Side-chain requirements of a minibinder against phage tail protein E

The site considered here on phage tail protein E, from Gammaproteobacteria, posed a problem of mixed chemistry. Its helices presented methionines, leucines and alanines among charged residues, so a partner had to cover nonpolar surface without stranding polar groups away from water.

Target sequence: MSISITLNFPITLGTGEVLDTLSVRRAKVKDIRKMSEHKNDADKEMHLLSSLTGLVPEDLDNLDISDYAKLQEVMKEMAAGK

Starting binder sequence: SRERKIRELRELFELAKVVSEPLGEELERELVEGVEAGLSSEELERIAEEYAPKMSFLGALFAGFAINIIKQNS

Here is the predicted structure of the unmutated complex.
Amino acid sequence: MSISITLNFPITLGTGEVLDTLSVRRAKVKDIRKMSEHKNDADKEMHLLSSLTGLVPEDLDNLDISDYAKLQEVMKEMAAGK
Amino acid sequence: SRERKIRELRELFELAKVVSEPLGEELERELVEGVEAGLSSEELERIAEEYAPKMSFLGALFAGFAINIIKQNS
Repeated sequence: MSISITLNFPITLGTGEVLDTLSVRRAKVKDIRKMSEHKNDADKEMHLLSSLTGLVPEDLDNLDISDYAKLQEVMKEMAAGK
Repeated sequence: SRERKIRELRELFELAKVVSEPLGEELERELVEGVEAGLSSEELERIAEEYAPKMSFLGALFAGFAINIIKQNS
């Protein structure tokens, strides 16, 4: 199951494709356990989001801050079962 | 059952140790104690919702996962 997020500011992926929506799947225990492979919480967060969106960290770094905040809010809602 | 909710909450917060969230242990304690005291799901959910805005993004995800555990009946 996944949720689609419309970007206010589309991004151009490393492939050249323009992305105007993100698809975000629910986190699994294995996604949480993989966070231990990274030293700090910023890296843990980035790699979690990379796994759940299917985007590489470099592409996520190109998100507008407002769209990144939308992604975070959707993830919190999904975690609580909203 | 209370025993299932407590077990699942403790397992969740053990998993949550992968992130640096100083309020995590306090939230776990409040939720487990609330279940033991017989608080309703609504009361327990409110506790988690009061903690989430004070937490980091990753910490708030675990507060959300805890709400899911609380909302499950059995």

The 74-residue binder met the target mainly through helix 1, the following loop and helix 4. All structures and effects were computational, with predictions rather than experiments deciding each outcome. Each variant was compared with the template, the best design up to that point.

(1) The binder mutations Leu15→Met/Leu61→Val were examined first, and predicted binding was greatly diminished. Met15, in helix 1, preserved the packing against target Val29, Ile32 and Arg33. The shorter Val61, in helix 4, kept target Met75 but lost Lys76, and binder Lys71 lost its hydrogen bond to the backbone of target Ala80. Valine's limited reach and weaker helix preference may have contributed.

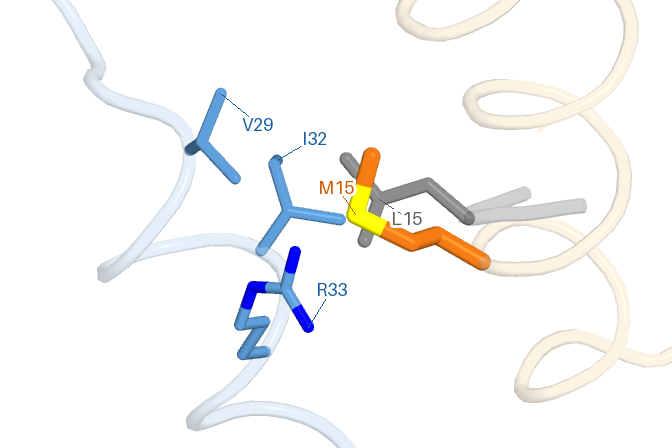
Leu15→Met, with the old side chain in gray, the new in orange, and target Val29, Ile32 and Arg33 in blue. These views use one predicted model apiece and draw its polar contacts as dashes; the text goes by what most predictions agree on, which may be fewer bonds.

(2) Introduced into helix 4, Leu61→Tyr/Phe65→Tyr improved predicted binding and became the template. Tyr61 retained target Met75 and exchanged Lys76 for Leu48 and Ala79. Tyr65 still rested on target Ala79 and added a hydrogen bond to the backbone of Ala27. Fuller nonpolar packing, the new polar bond or both could have produced the gain.

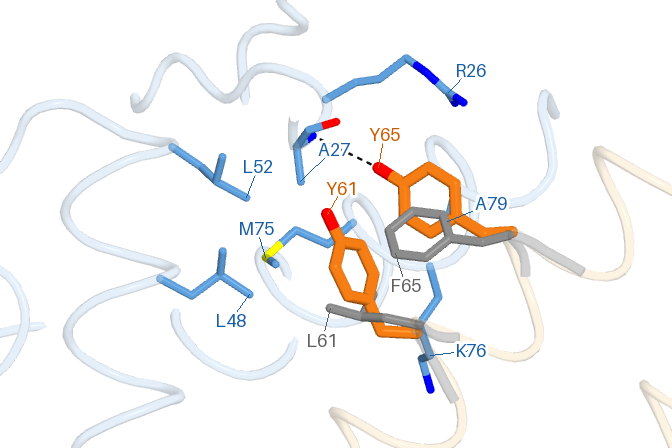
Leu61→Tyr/Phe65→Tyr with target Ala27, Leu48, Met75 and Ala79.

(3) For Glu49→Asp/Tyr61→Phe, the computed consequence for complex formation was a large loss. Shortening the acid in helix 3 removed its salt bridge to target Lys82. Phe61 kept the tyrosine's packing partners and added target Ala27, suggesting that the cost lay in the missing salt bridge or hydroxyl rather than in ring packing.

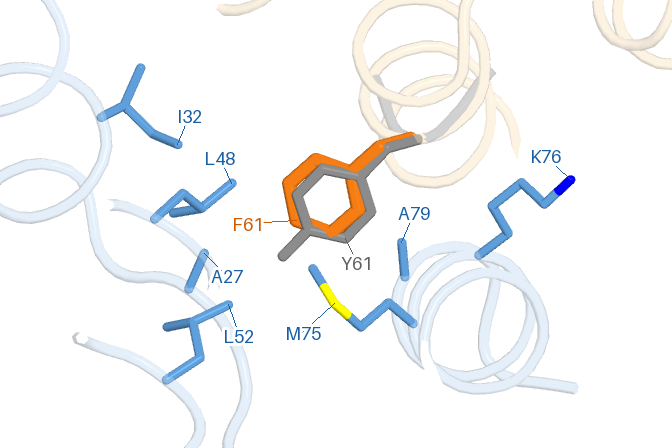
Tyr61→Phe with target Ala27, Leu48, Met75 and Ala79.

(4) When Phe57→Tyr/Phe62→Tyr was tried, modelled binding dropped sharply. In the template's helix 4, Phe57 lay against target Glu45, Gln72, Met75 and Lys76, and Phe62 against target Ile32. The variant could not be placed reliably. Burying an unpartnered hydroxyl is costly, which might explain the result at either position.

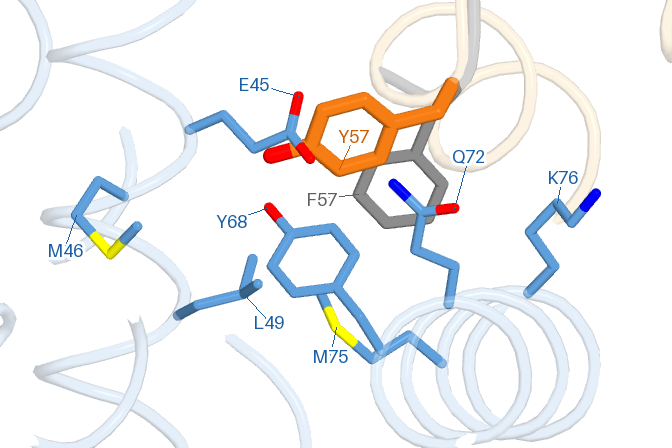
Phe57→Tyr, overlaid on the template's pose, with target Glu45, Gln72, Met75 and Lys76.

(5) Incorporating Leu15→Phe/Glu49→Val was predicted to reduce affinity greatly. Leu15 had contacted target Val29 and Ile32, where a rigid ring might fit poorly, and valine could not reproduce the salt bridge from Glu49 to target Lys82. With no dependable structure of the complex, both explanations remained conjectural.

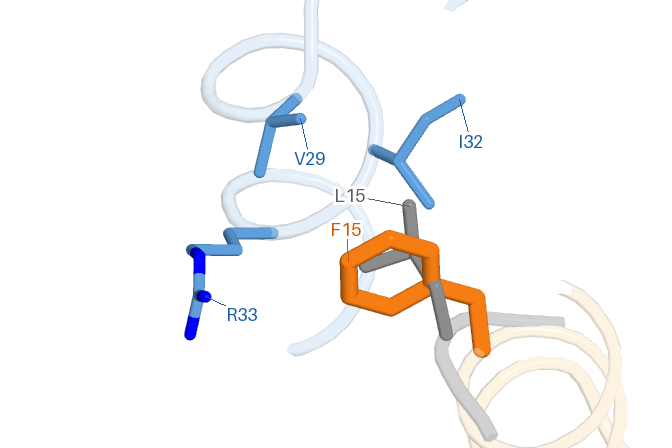
Leu15→Phe, overlaid on the template's pose, with target Val29, Ile32 and Arg33.

(6) After Leu15→Val/Ile67→Phe, computed binding moved far below that of the template, and the binder's placement became uncertain. Val15 may have been too short to span target Val29 and Ile32, or Phe67, in helix 4, too bulky where isoleucine had met target Ala80.

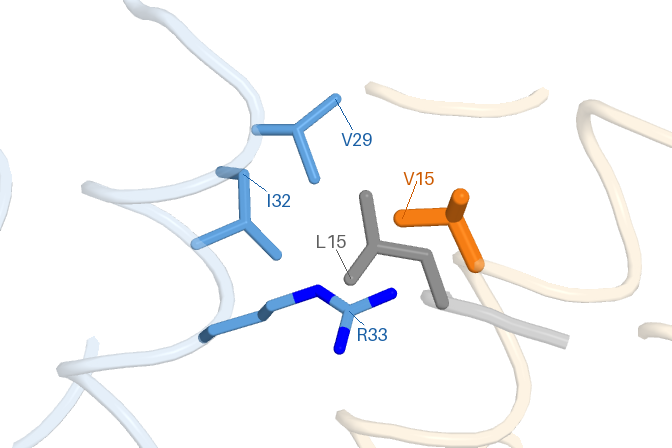
Leu15→Val with target Val29, Ile32 and Arg33.

(7) Leu15→Ile/Val19→His was examined next, and predicted binding was much diminished. Ile15 retained target Ile32 but lost Val29. In the loop, Val19 had grazed target Met35 and Asp41, whereas His19 made no stable contact. Binder Val18 also lost target Met35, and binder Ser20 its backbone hydrogen bond to target Asp41, suggesting that the whole segment had been disturbed.

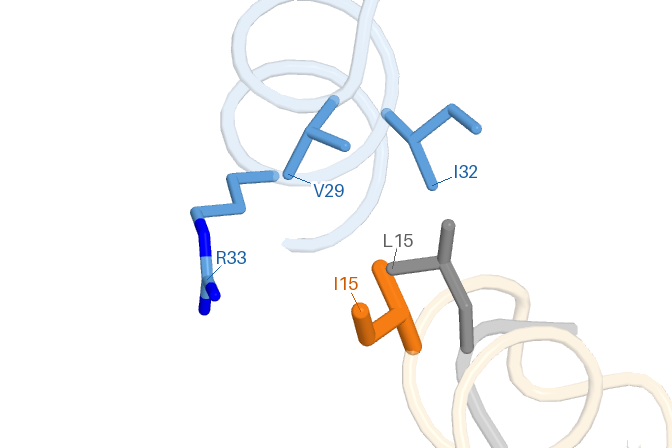
Leu15→Ile with target Val29, Ile32 and Arg33.

(8) Introduced together, Val18→Leu/Tyr65→Val proved a major setback for modelled binding. Leu18, in helix 1, kept the backbone hydrogen bond to target Lys44 but traded Met35 for Ile32 and Arg33. Val65 touched target Ala79 without bonding to Ala27. Binder Ser20 and Tyr61 lost target Asp41 and Leu48, respectively, consistent with poorer seating of both the loop and helix 4.

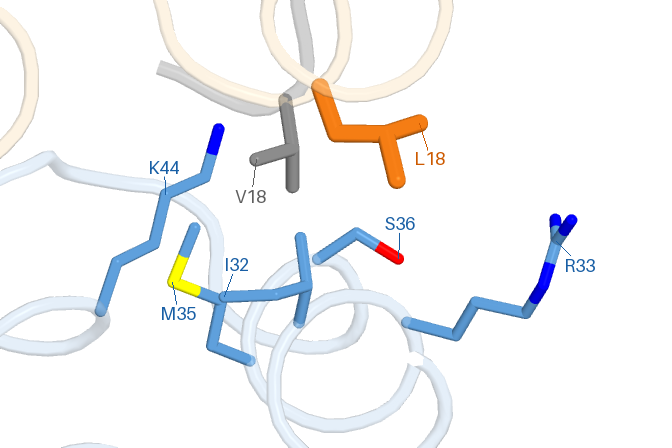
Val18→Leu with target Ile32, Arg33, Met35, Ser36 and Lys44.

(9) The predicted consequence of Leu15→Tyr/Glu45→Tyr was a large loss of binding, with no well-defined complex. Binder Glu45, in helix 3, had only brushed target Lys82, while Leu15 had lain against target Val29 and Ile32. A large ring with a polar tip may have suited that aliphatic patch poorly, although neither mutation was isolated.

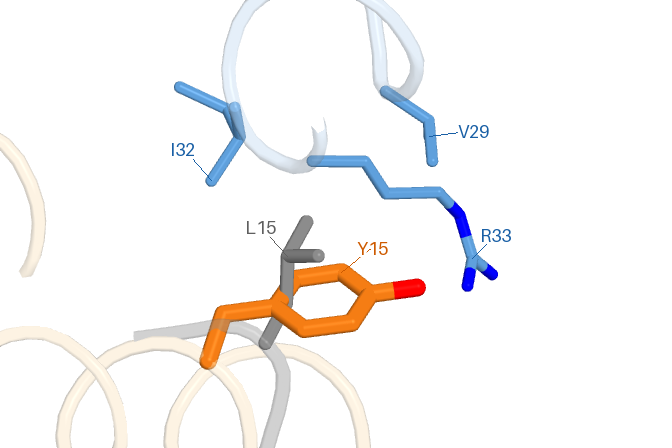
Leu15→Tyr, overlaid on the template's pose, with target Val29, Ile32 and Arg33.

(10) When Leu58→Ala/Tyr61→Phe was tried, computed binding fell steeply, and no trustworthy arrangement emerged. Leu58, in helix 4, had covered target Met35 and Glu45, where alanine probably left a gap. Phe61 removed the hydroxyl from a ring that had met target Leu48, Met75 and Ala79. This mutation had now accompanied two large losses, each time alongside another plausible cause.

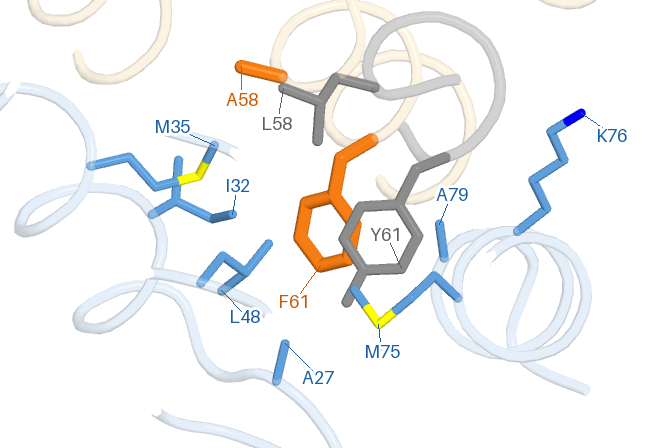
Leu58→Ala/Tyr61→Phe with target Met35, Leu48, Met75 and Ala79.

(11) Incorporating Lys5→Val/Gly64→Ala was predicted to boost affinity, and both mutations entered the template. Position 5, in helix 1, made no lasting target contact in either form. Gly64 had scarcely reached target Lys76, Ala79 and Ala80, whereas Ala64 packed against them, and binder Tyr61 gained target Ala27. The methyl group plausibly filled a small space and steadied helix 4, though Val5 may also have contributed.

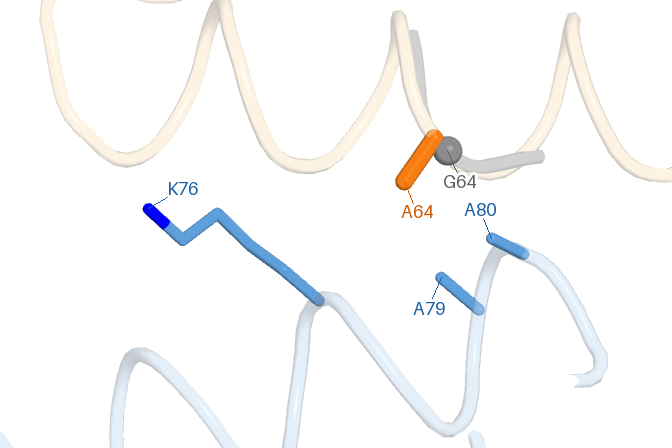
Gly64→Ala with target Lys76, Ala79 and Ala80.

(12) After Ala60→Ser/Tyr65→Met, modelled binding moved downward. Ser60, in helix 4, only skimmed target Lys76, as alanine had. Met65 lost the hydrogen bond to target Ala27 and made merely glancing contact with Ile32 and Ala79. Replacing a ring with a flexible chain may have loosened the packing, and serine may have weakened the helix.

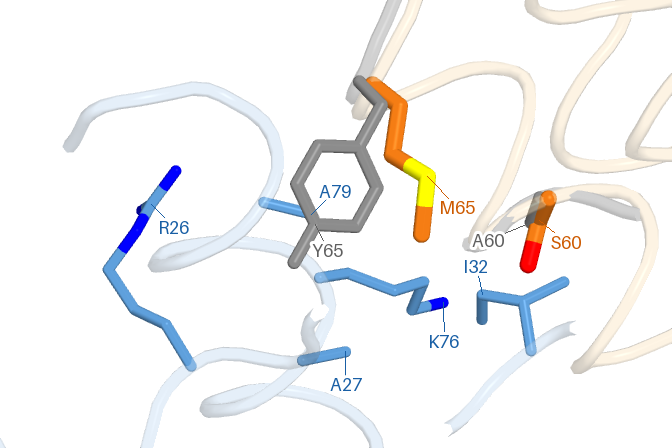
Ala60→Ser/Tyr65→Met with target Ala27, Ile32, Lys76 and Ala79.

(13) Leu15→Met/Tyr65→Phe was then examined; predicted binding was essentially unaffected, and the template was retained. Met15 kept target Val29 but not Ile32, while Phe65 kept target Ala79 but not the bond to Ala27. Unless the mutations offset each other, the ring at 65 mattered more than its hydroxyl. By inference, position 61 was the likelier source of both the loss in variant 1 and the gain in variant 2.

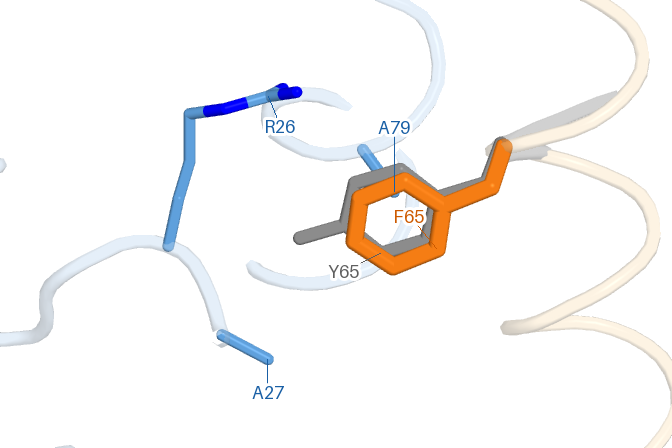
Tyr65→Phe with target Arg26, Ala27 and Ala79.

(14) Introduced into helices 2 and 3, respectively, Gly24→Leu/Pro53→Ala improved computed binding and was carried forward. Neither position had a persistent target contact before or after, and the only addition was between binder Leu58 and target Asp41. The contacts thus explained little. Glycine and proline both tend to destabilize helices, so their replacement may have firmed the binder's fold.

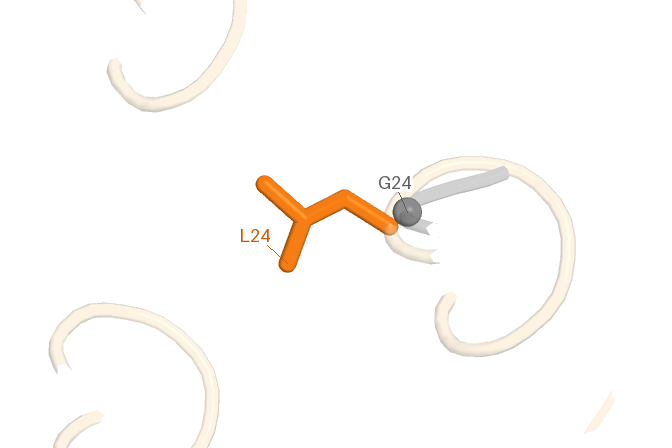
Gly24→Leu, with no target residue near enough to be drawn.

(15) For Val19→Asn/Tyr65→Ile, the modelled consequence for complex formation was a large loss. Asn19 only grazed target Met35, Asp41 and Lys44, while Ile65 lost the bond to target Ala27 and hardly reached Ala79. As with His19, binder Val18 and Ser20 parted from target Met35 and Asp41, respectively. Val19 may therefore have shaped the loop, although removal of the ring at 65 could also account for the decline.

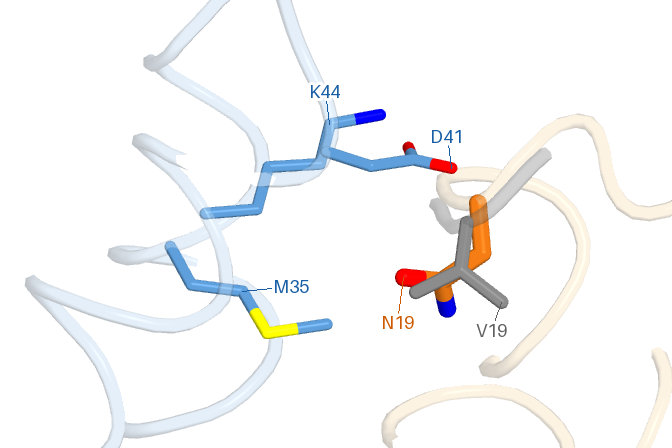
Val19→Asn with target Met35, Asp41 and Lys44.

(16) When Leu15→Tyr/Phe57→Asp was tried, predicted binding dropped severely, leaving the binder's orientation unresolved. Asp57 removed a broad aromatic surface and would have brought a negative charge near target Glu45, while Tyr15 again placed a bulky ring where leucine had met target Val29. Either might have sufficed.

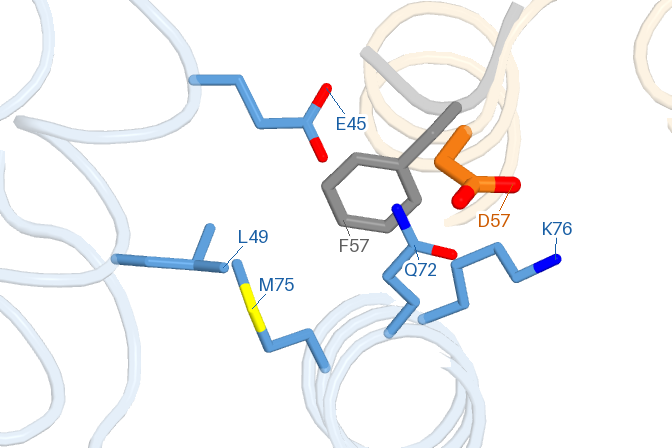
Phe57→Asp, overlaid on the template's pose, with target Glu45, Gln72, Met75 and Lys76.

(17) Incorporating Ala60→Glu/Ala64→Val was predicted to reduce affinity. Glu60 turned a marginal contact with target Lys76 into packing and a salt bridge, but Val64 lost that lysine while keeping Ala79 and Ala80. Binder Tyr61 and Tyr65 both lost target Ala27, and binder Ile67 lost target Ala80. The branched valine may have wedged helix 4 outward, at a cost the new charge pair did not repay.

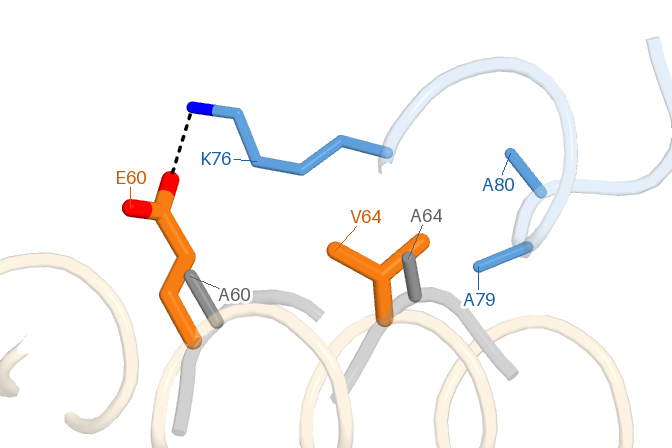
Ala60→Glu/Ala64→Val with target Lys76, Ala79 and Ala80.

The best design overall was variant 14, which carried Lys5→Val/Gly24→Leu/Pro53→Ala/Leu61→Tyr/Gly64→Ala/Phe65→Tyr. Its predicted binding was far better than that of the starting design, and its interface was modelled with confidence.

Final binder sequence: SRERVIRELRELFELAKVVSEPLLEELERELVEGVEAGLSSEELERIAEEYAAKMSFLGAYFAAYAINIIKQNS

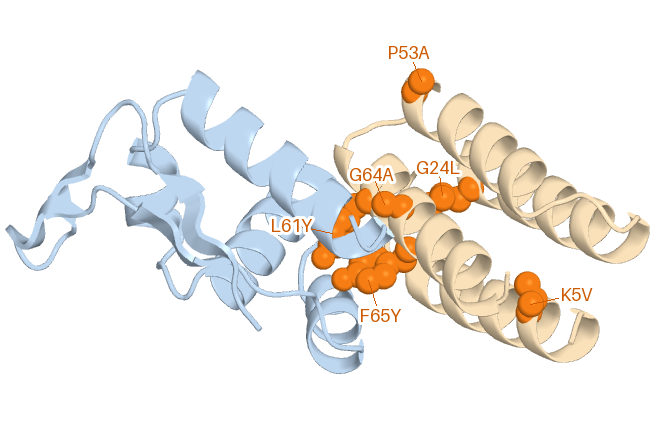
The final complex, with the target in pale blue, the binder in pale orange, and side chains that differ from the start as orange spheres.

Taken together, the predictions favored an aromatic and aliphatic face on binder helix 4: Phe57 against target Glu45, Gln72, Met75 and Lys76; Leu58 against target Met35; Tyr61 against target Ala27, Leu48, Met75 and Ala79; and Phe62 against target Ile32. Near target Ala79, they favored tyrosine or phenylalanine at binder position 65 and the small alanine at 64, while binder Ile67, Asn68 and Lys71 engaged target Ala80. On the binder's other contact segment, they favored leucine or possibly methionine at 15 and valines at 18 and 19, with backbone hydrogen bonds from Val18 and Ser20 to target Lys44 and Asp41. Away from the interface, helix-forming residues at 24 and 53 were favored jointly.

Because mutations came in pairs, the individual liabilities remained inferences. The predictions disfavored binders with aromatic or β-branched residues at 15, leucine at 18, polar residues at 19, added polarity at 57 or 62, smaller side chains at 58 or 61, valine at 64, or no ring at 65.